Changing an antibody Fv against a bacterial microcompartment protein

The binder covers a patch of strands and flanking helices on a bacterial microcompartment protein that forms homohexamers. This surface mixes hydrophobic side chains with acidic and basic ones.

Target sequence: MGDALGLIETQGLVACIEAADAMCKAANVELIGYENVGSGLVTAMVKGDVGAVKAAVESGLEAAQRVGTVVTSLVIARPHNDIQKIVAQYKVTE

Starting antibody Fv: VH: QVQLVQSGPEVKKPGTSMKISCKASGFNVNKFSIQWVRQARGQRLEWIGWIDLGDGETNYAQKFQERVTITRDMSTSTAYMELSSLRSEDTAVYYCAAAYFTSYILVYWGQGTLVTVSS VL: DIQMTQSPSSLSASVGDRVTITCRASQSIDDELNWYQQKPGRAPKLLIYAADDLLSGVPSRFSGSGSGTDFTLTISSLQPEDFATYYCQQGEELPPTFGQGTKLEIK

In silico complex, binder last:
Amino acid sequence: MGDALGLIETQGLVACIEAADAMCKAANVELIGYENVGSGLVTAMVKGDVGAVKAAVESGLEAAQRVGTVVTSLVIARPHNDIQKIVAQYKVTE
Amino acid sequence: QVQLVQSGPEVKKPGTSMKISCKASGFNVNKFSIQWVRQARGQRLEWIGWIDLGDGETNYAQKFQERVTITRDMSTSTAYMELSSLRSEDTAVYYCAAAYFTSYILVYWGQGTLVTVSS
Amino acid sequence: DIQMTQSPSSLSASVGDRVTITCRASQSIDDELNWYQQKPGRAPKLLIYAADDLLSGVPSRFSGSGSGTDFTLTISSLQPEDFATYYCQQGEELPPTFGQGTKLEIK
């Protein structure tokens, strides 16, 4: 599994769950987890090879937009931090 | 909404220090770095450094390494940037920006803080 | 440090025009190139990241292309709100560095 990260941040949990489901169905990516930010914002994150993550985020964005508001969608091809540090941070919150 | 709100403008004498705050609201600090960028009048943007809000790790541009300190207060979701030994060429608008993790994709920006250094 | 050179420094155009701004890096930065828009007295606003990925909420008339050292920002049909200064920024190597800017003015 590659080191690229994909994220989709939505207003509300429902759109975020839809985004995460679509991301995982669209490409060979690993769901790292969700994070509820407060003020109704929720972020879903996946990791994998950059191509897979790009395809996943594209599909997830479309799915989330059908049911709610997307605040941010982003693909980070080469995260500055060690990917394992990021994954460890989110395992407890999943 | 996700917002970064900075402290107000400052006028300083050469040789003194300044400290700017950047309060984050509407997002989880654990997934962001706060990065500092300045812009002198008529010049390009210049990156200063970042702090990872999750673990407090910092990284500074070599040009500023000897004079800059970036800190955080997690209880108030606020980052601080202090620049010491001020010179007239430090006169600029100082921005904080948020990036997911420590990527260099600066998604959210504060409003800017004008710091004027004059004798 | 990686030097970022934008061209042109300034540009005059009319509403409806197609506008192209270029950015060149002094060494390869793969696709780690971001574009920002800045209006006077305002903070920069991210438009495009990873050379060609449009940030959610940015109008589709903005597009980016390029890899390696040569990059392009295109506005397909200029709108009144697009008159601003545009900056490229590399994120491949510390410190991240910015281009000198391209000021887009109304003709």
């Amino acid at each position: 599994m590659g080191d690229a990260l994909g994220l989709i941040e939505t207003q509300g949990l429902v759109a975020c769950i839809e985004a995460a489901d679509a991301m995982c169905k669209a490409a060979n990516v690993e769901l790292i987890g969700y994070e509820n930010v407060g003020s109704g914002l929720v972020t879903a994150m996946v990791k994998g090879d950059v191509g897979a993550v790009k395809a996943a985020v594209e599909s997830g964005l479309e799915a989330a937009q059908r049911v709610g508001t997307v605040v941010t969608s982003l693909v980070i091809a080469r995260p500055h931090n060690d990917i394992q540090k990021i994954v460890a941070q989110y395992k407890v919150t999943e | 909404q996700v917002q970064l709100v900075q402290s107000g403008p400052e006028v300083k004498k050469p040789g003194t220090s300044m400290k700017i705050s950047c309060k984050a609201s509407g997002f989880n600090v654990n997934k962001f770095s706060i990065q500092w960028v300045r812009q002198a009048r008529g010049q390009r943007l210049e990156w200063i450094g970042w702090i990872d809000l999750g673990d407090g790790e910092t990284n500074y541009a070599q040009k500023f390494q000897e004079r800059v300190t970036i800190t955080r207060d997690m209880s108030t979701s606020t980052a601080y940037m202090e620049l010491s030994s001020l010179r007239s060429e430090d006169t600029a608008v100082y921005y904080c920006a948020a990036a997911y993790f420590t990527s260099y994709i600066l998604v959210y920006w504060g409003q800017g803080t004008l710091v004027t250094v004059s004798s | 440090d990686i030097q970022m050179t934008q061209s042109p420094s300034s540009l005059s155009a009319s509403v409806g025009d197609r506008v192209t701004i270029t950015c060149r890096a002094s060494q390869s930065i793969d696709d780690e190139l971001n574009w920002y828009q800045q209006k006077p007295g305002r903070a920069p606003k991210l438009l495009i990241y990873a050379a060609d990925d449009l940030l959610s909420g940015v109008p589709s008339r903005f597009s980016g292309s390029g890899s390696g050292t040569d990059f392009t920002l295109t506005i397909s049909s200029l709108q009144p709100e697009d008159f601003a200064t545009y900056y490229c920024q590399q994120g491949e190597e510390l410190p991240p560095t910015f281009g000198q800017g391209t000021k887009l003015e109304i003709k």

All structures and outcomes here are model-based predictions, and none has been tested by experiment. Numbering runs sequentially along each chain. Binder residues are marked VH or VL, and unmarked residues belong to the target. Each mutant is built on the running best, initially the starting design, and compared with it.

1. The first mutant is VH N28->F/VH E57->D/VH T102->Y/VL L55->I. VH N28 hydrogen-bonds to E35 and touches V37, VH E57 pairs with K85, VH T102 hydrogen-bonds to H80 and N81, and VL L55 grazes T72 and S73. Relative to the running best, these changes make a poorer predicted binder. No reliable pose emerges. Large rings may fit badly where small polar residues sat, but no single change can be blamed.

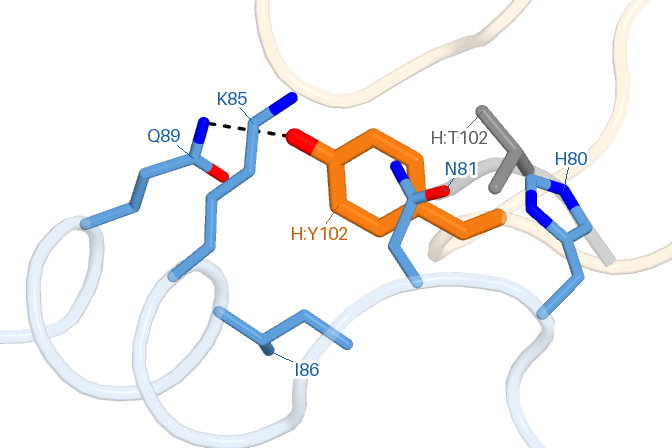
VH T102->Y near target H80, N81 and K85, with the old side chain gray, the new one orange and target residues blue. Each close-up shows one of several predicted models, with close polar atoms joined by dashes; the text goes by what most predictions agree on, which may be fewer bonds.

2. Next comes VH K31->R/VH F32->M. VH K31 forms a salt bridge with E9 and a hydrogen bond to T43, while VH F32 has no steady contact. If the binder takes on this pair, its engagement will likely be preserved. The arginine pairs with E35 instead, hydrogen-bonds to Y90 and lies against T43, and the methionine finds no lasting partner. Trading one acidic partner for another seems to gain nothing, and the running best stays.

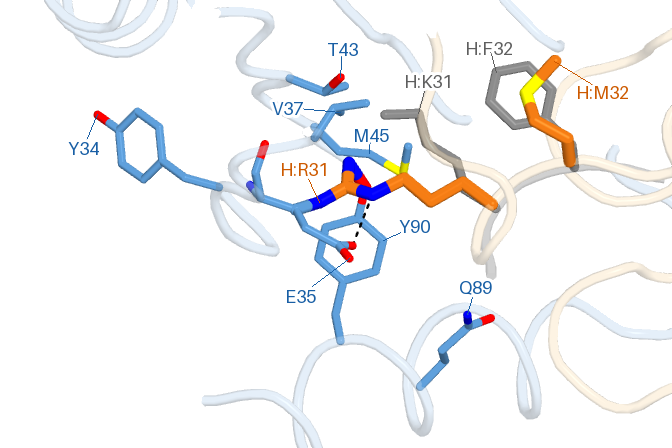
VH K31->R/VH F32->M with target E35, T43 and Y90.

3. This mutant carries VH D55->E/VH T102->L/VH S103->L/VL E32->I. VH D55 pairs with K85, VH T102 hydrogen-bonds to H80 and N81, VH S103 rests on I76, and VL E32 brushes A77 and R78. With these in place, predicted binding falls sharply. The Fv cannot be placed with confidence. Adjacent leucines might crowd CDR-H3, though any of the changes could contribute.

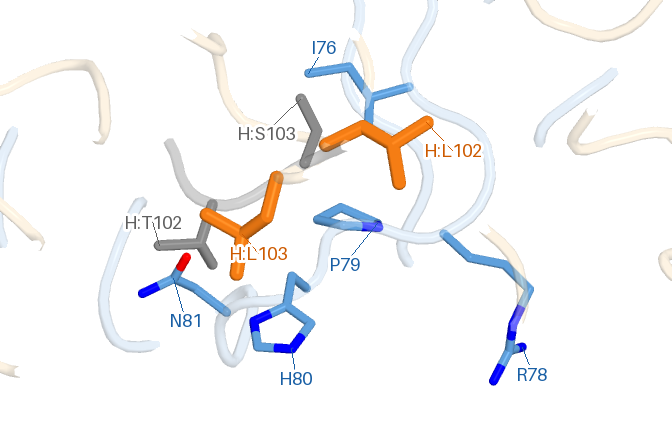
VH T102->L/VH S103->L laid onto the earlier design's pose, near target I76, H80 and N81.

4. VH E57->Q/VH F101->V alters the glutamate paired with K85 and the ring nestled among L5, M45, I86 and Y90. The mutant likely ranks below the running best as a binder. Its pose is uncertain. Valine is probably too short to span that hydrophobic pocket, but the loss of charge may also matter.

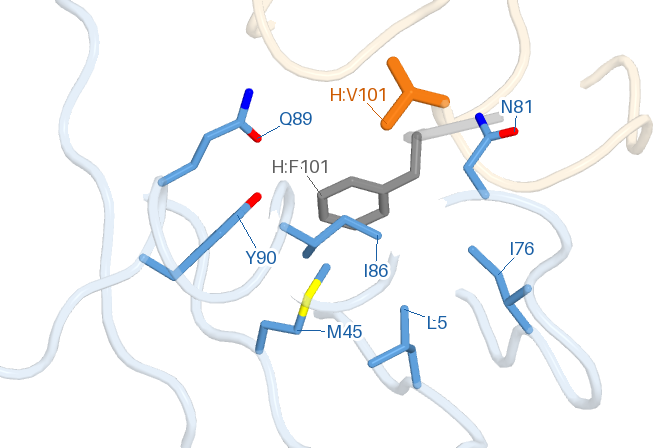
VH F101->V with target L5, M45, I86 and Y90.

5. In VH F32->H/VH S103->T/VL D30->E/VL S56->I, neither VH F32 nor VL D30 has a steady partner. VH S103 rests on I76, and VL S56 skims Q65, V70, T72 and S73. The combination makes a better predicted binder and becomes the running best. VL I56 settles against L61, V70 and T72, and the longer VL E30 reaches R78 for a salt bridge. VH T103 keeps I76, while VH H32 stays out of contact. The added hydrophobic cover and charge pairing plausibly outweigh a few contacts lost elsewhere.

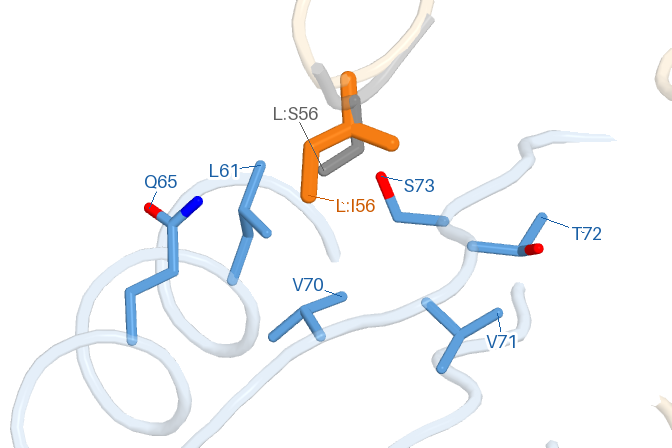
VL S56->I with target L61, V70 and T72.

6. VH N28->L/VH K31->L replaces the asparagine hydrogen-bonded to E35 and the lysine, which now lies against E35 and Y90. The binder's engagement will likely be enhanced, and both changes carry forward. VH L28 contacts E9, V37, L41, V42 and T43, and its backbone hydrogen-bonds to E9. VH L31 touches E35, T43 and Y90. Despite its glutamates, this patch appears to reward nonpolar packing, which threonine and the stems of acidic side chains can also support.

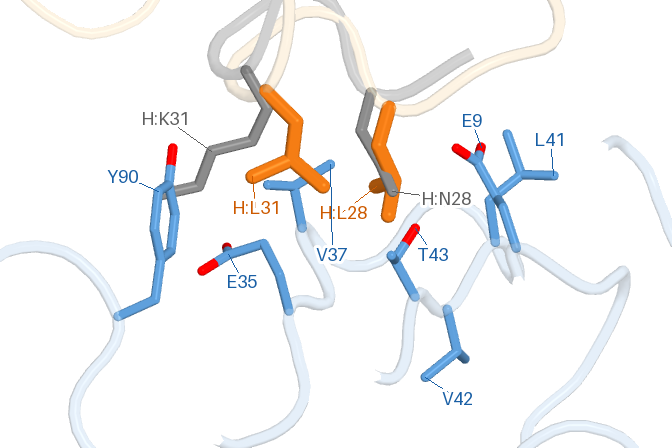
VH N28->L/VH K31->L with target E9, E35, V37, L41, T43 and Y90.

7. VH Y108->F removes the hydroxyl from a ring that now only grazes V71 and T72. With it in place, predicted binding stays level. The phenylalanine still just brushes T72, so the hydroxyl probably contributes little here. The running best keeps its tyrosine.

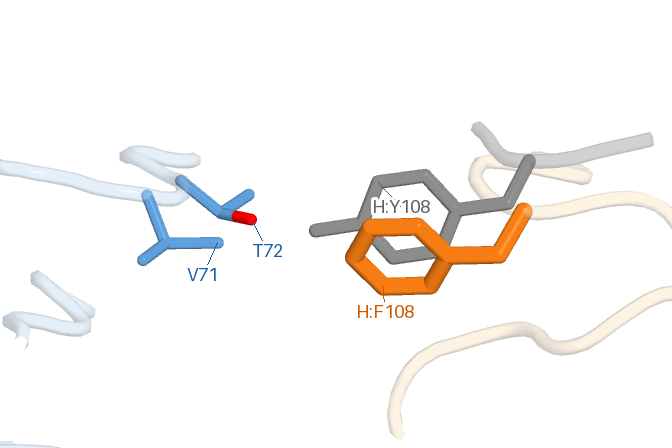
VH Y108->F beside target V71 and T72.

8. VL I56->K changes the residue lying on L61, V70 and T72. The mutant likely ranks far below the running best as a binder. Lysine retains only V70, and some distant contacts with V37 and R78 fade. Since this change stands alone, it is good evidence that the patch prefers hydrophobic cover to a positive charge.

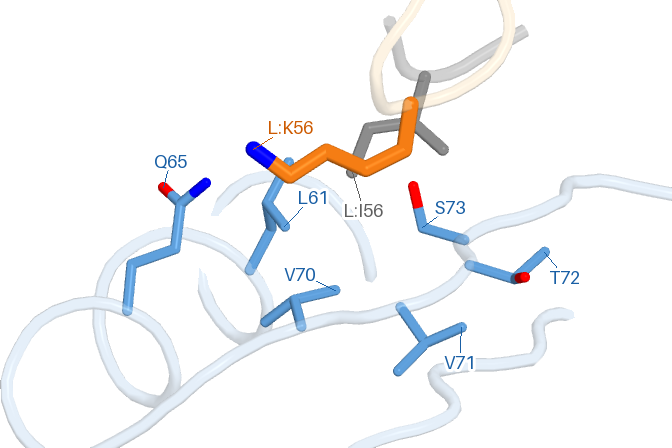
VL I56->K with target L61, V70 and T72.

9. The next mutant is VL D31->E/VL Y49->L. VL D31 currently pairs with R78, while the framework residue VL Y49 covers L74 and V75 and hydrogen-bonds to the V75 backbone. Together the changes make a poorer predicted binder. The glutamate finds no steady partner, and leucine keeps only L74. Having no hydroxyl, it cannot make the backbone bond, which may explain part of the decline.

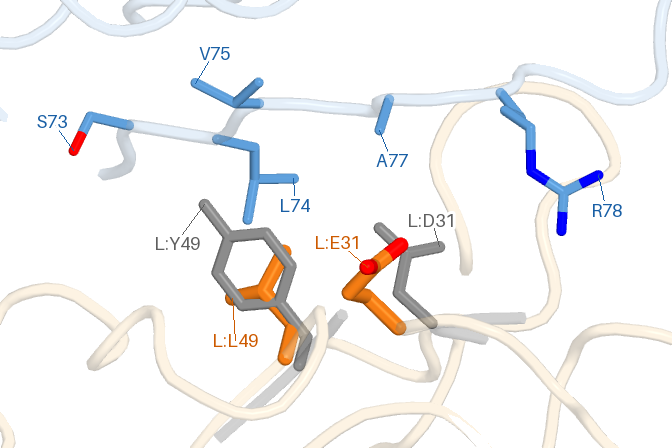
VL D31->E/VL Y49->L with target L74, V75 and R78.

10. Here the changes are VH L31->N/VH G54->E/VL E32->R/VL Y49->Q. VH L31 touches E35, T43 and Y90, VH G54 has no steady contact, VL E32 pairs with R78, and VL Y49 holds L74 and V75. Engagement will likely be impaired. New hydrogen bonds join VH E54 to Q89 and VL R32 to H80 and the R78 backbone, and VL Q49 preserves the V75 bond. However, VH N31 keeps only Y90, and VL R32 sets a positive charge beside R78. Repulsion and lost packing probably outweigh the new bonds.

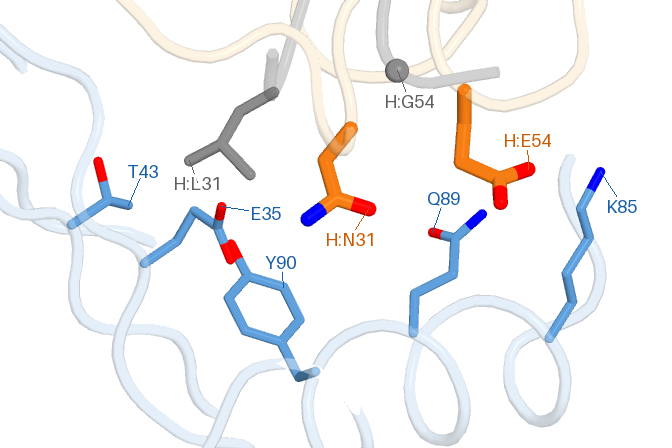
VH L31->N/VH G54->E with target E35, T43, Q89 and Y90.

11. VH L31->I/VH F101->E/VL L55->F/VL I56->L spans both chains. VH L31 sits on E35, T43 and Y90, VH F101 on L5, M45 and I86, and VL I56 on L61, V70 and T72, while VL L55 skims T72 and L74. Predicted binding falls steeply. VH I31 retains only T43, VH E101 only I86, and VL L56 loses L61, while VL F55 remains peripheral. Putting a charge at a hydrophobic pocket is a likely cost, though it is not isolated.

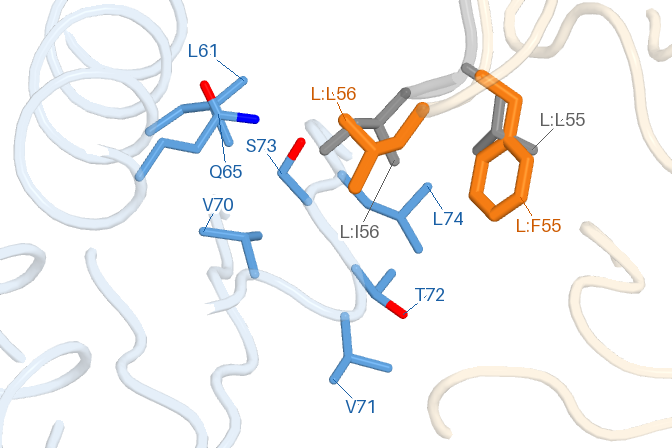
VL L55->F/VL I56->L with target L61, V70, T72 and L74.

12. VH L31->W/VH E57->D enlarges the residue on E35, T43 and Y90 and shortens the one paired with K85. The mutant likely ranks below the running best. Tryptophan adds Y34 and M45, but VH L28 loses V37, VH Y100 loses T72, and the aspartate no longer holds K85. The bulky ring may displace its neighbours, or the missing salt bridge may be responsible. Wider contact at one position does not guarantee a gain overall.

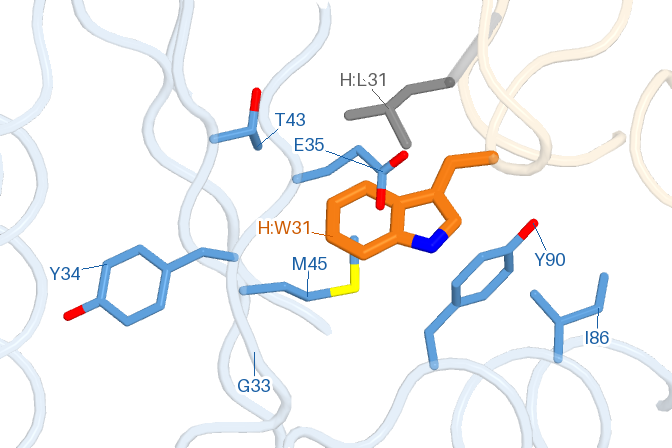
VH L31->W with target Y34, E35, T43, M45 and Y90.

13. In VH N30->F/VH L31->I, the asparagine being replaced hydrogen-bonds to E35, and the leucine touches E35, T43 and Y90. The pair makes a much poorer predicted binder. Both new residues contact only Y90. Isoleucine branches closer to the backbone than leucine and, as in mutant 11, covers less of this site, so shape seems to matter alongside hydrophobicity. Losing the E35 bond may add to the cost.

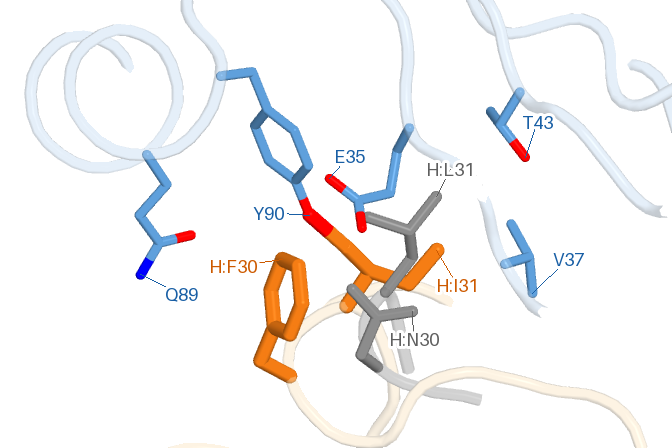
VH N30->F/VH L31->I with target E35, T43 and Y90.

14. This mutant combines VH L28->F/VH N30->V/VH H32->N/VH F101->E. VH L28 occupies the patch around V37 and L41, VH N30 bonds to E35, VH H32 grazes E9, and VH F101 sits among L5, M45 and I86. Engagement will likely be severely impaired. No dependable pose is found. VH F28 and VH E101 have each appeared in an earlier weakened mutant, which makes them suspects without settling the cause.

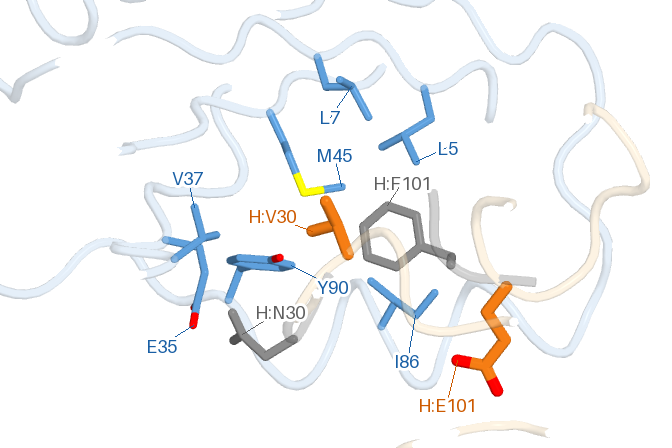
VH N30->V/VH F101->E with target L5, E35, M45 and I86.

15. VL D31->M/VL I56->L alters a salt-bridge partner of R78 and the residue covering L61, V70 and T72. Predicted binding stays level, so the running best is unchanged. Methionine makes no steady contact, while leucine covers the same residues as isoleucine. This salt bridge appears dispensable, and leucine seems tolerated at VL 56. That points toward the other changes as the trouble in mutants 9 and 11.

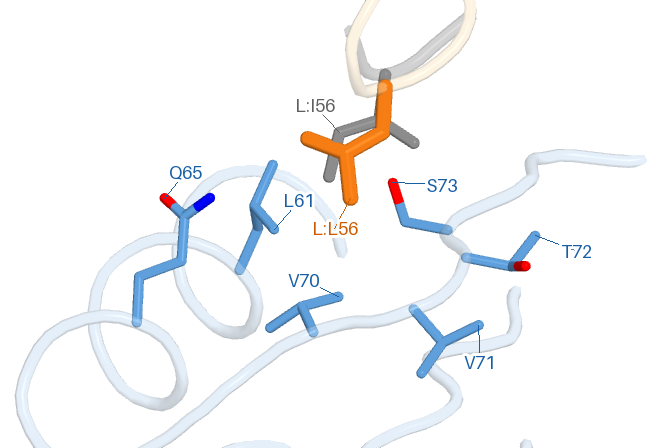
VL I56->L with target L61, V70 and T72.

16. VH D52->F replaces an aspartate that forms a salt bridge with K85. The mutant likely ranks above the running best as a binder and takes its place. The ring rests on I86, and VH Y100 gains packing against E9 and a hydrogen bond to T43, although a few contacts slip elsewhere. Covering a hydrophobic helix residue seems worth more here than the charge pair, which water can compete with.

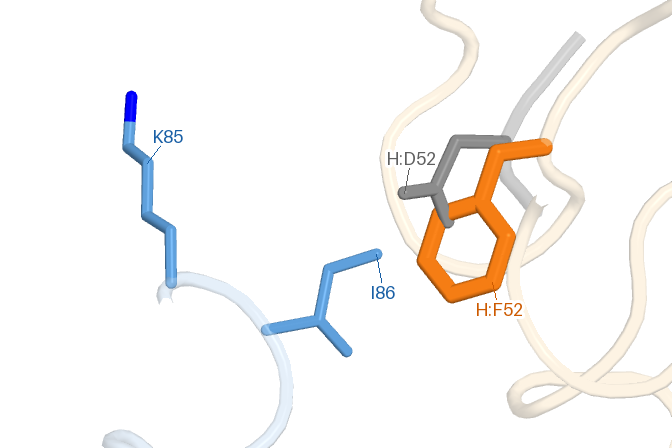
VH D52->F with target K85 and I86.

17. Next is VH L28->R/VH N30->I/VL Y49->R/VL D52->E. VH L28 contacts E9, L41, V42 and T43, and VL Y49 holds L74 and the V75 backbone. VH N30 now only brushes E35, V37 and Y90, and VL D52 grazes K54. These changes make a far poorer predicted binder. With no trustworthy pose, the contacts cannot explain why, but both arginines replace residues that covered hydrophobic surface.

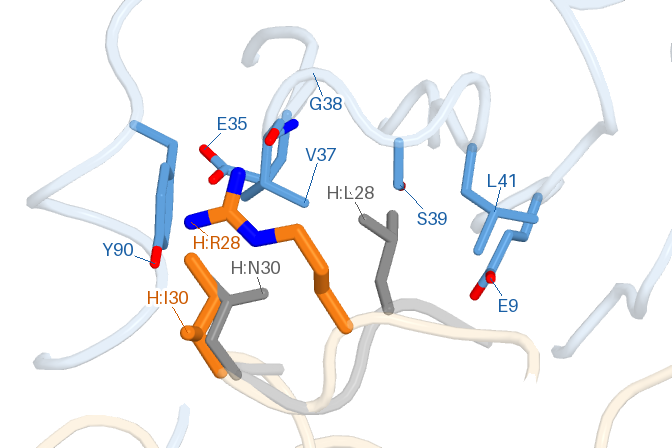
VH L28->R/VH N30->I laid onto the earlier design's pose, near target E9, E35, V37 and L41.

18. VH L28->M/VH V107->I changes the leucine on E9, L41, V42 and T43, and a valine just skimming T72 and L74. Engagement will likely be enhanced, and the pair is kept. Methionine preserves the backbone bond to E9 and contact with L41, while shifting onto E35, N36 and V37. VH I107 reaches L74, and VH L31 regains T43. A flexible chain and a slightly longer one may each improve the fit, but their shares cannot be separated.

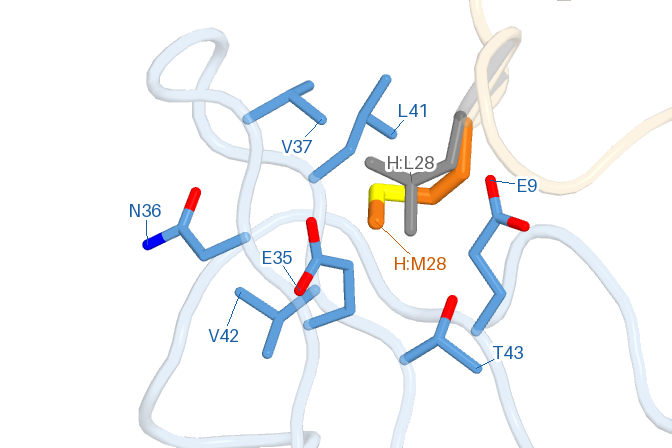
VH L28->M with target E9, E35, N36, V37 and L41.

Mutant 18 is the best design overall, with a confidently modelled interface and far better predicted binding than the start. It carries VH N28->M/VH K31->L/VH F32->H/VH D52->F/VH S103->T/VH V107->I/VL D30->E/VL S56->I.

Final Fv: VH: QVQLVQSGPEVKKPGTSMKISCKASGFMVNLHSIQWVRQARGQRLEWIGWIFLGDGETNYAQKFQERVTITRDMSTSTAYMELSSLRSEDTAVYYCAAAYFTTYILIYWGQGTLVTVSS VL: DIQMTQSPSSLSASVGDRVTITCRASQSIEDELNWYQQKPGRAPKLLIYAADDLLIGVPSRFSGSGSGTDFTLTISSLQPEDFATYYCQQGEELPPTFGQGTKLEIK

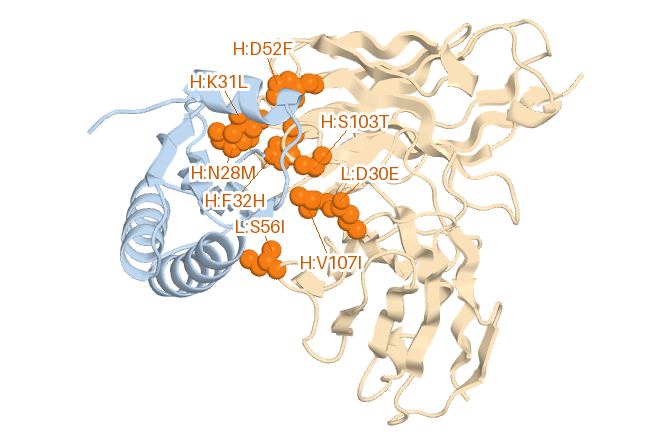
The final complex, with the target pale blue, the binder pale orange and side chains that differ from the start as orange spheres.

Against this target, the predictions favor well-fitted hydrophobic side chains bordered by polar contacts. VH F101 fills the pocket of L5, M45, I83, I86 and V87, with a phenylalanine at VH 52 also covering I86. VH Y100, never varied, packs against L7 and T72 and hydrogen-bonds to E9 and T43. The surface from E35 to T43 suits methionine or leucine at VH 28 and leucine at VH 31. The patch around V70 calls for isoleucine or leucine at VL 56. L74 is covered by VH I105, VH I107 and VL Y49, whose hydroxyl can also reach the V75 backbone. Acidic VL E30, VL D31, VL E32 and VL E92 surround R78, and VL D53 pairs with K54, though not every salt bridge appears necessary.

The clearest thing to avoid is lysine at VL 56. Combined changes also argue, less firmly, against small or charged residues at VH 101, phenylalanine or arginine at VH 28, isoleucine, asparagine or tryptophan at VH 31, replacing VL Y49, and placing a positive charge beside R78.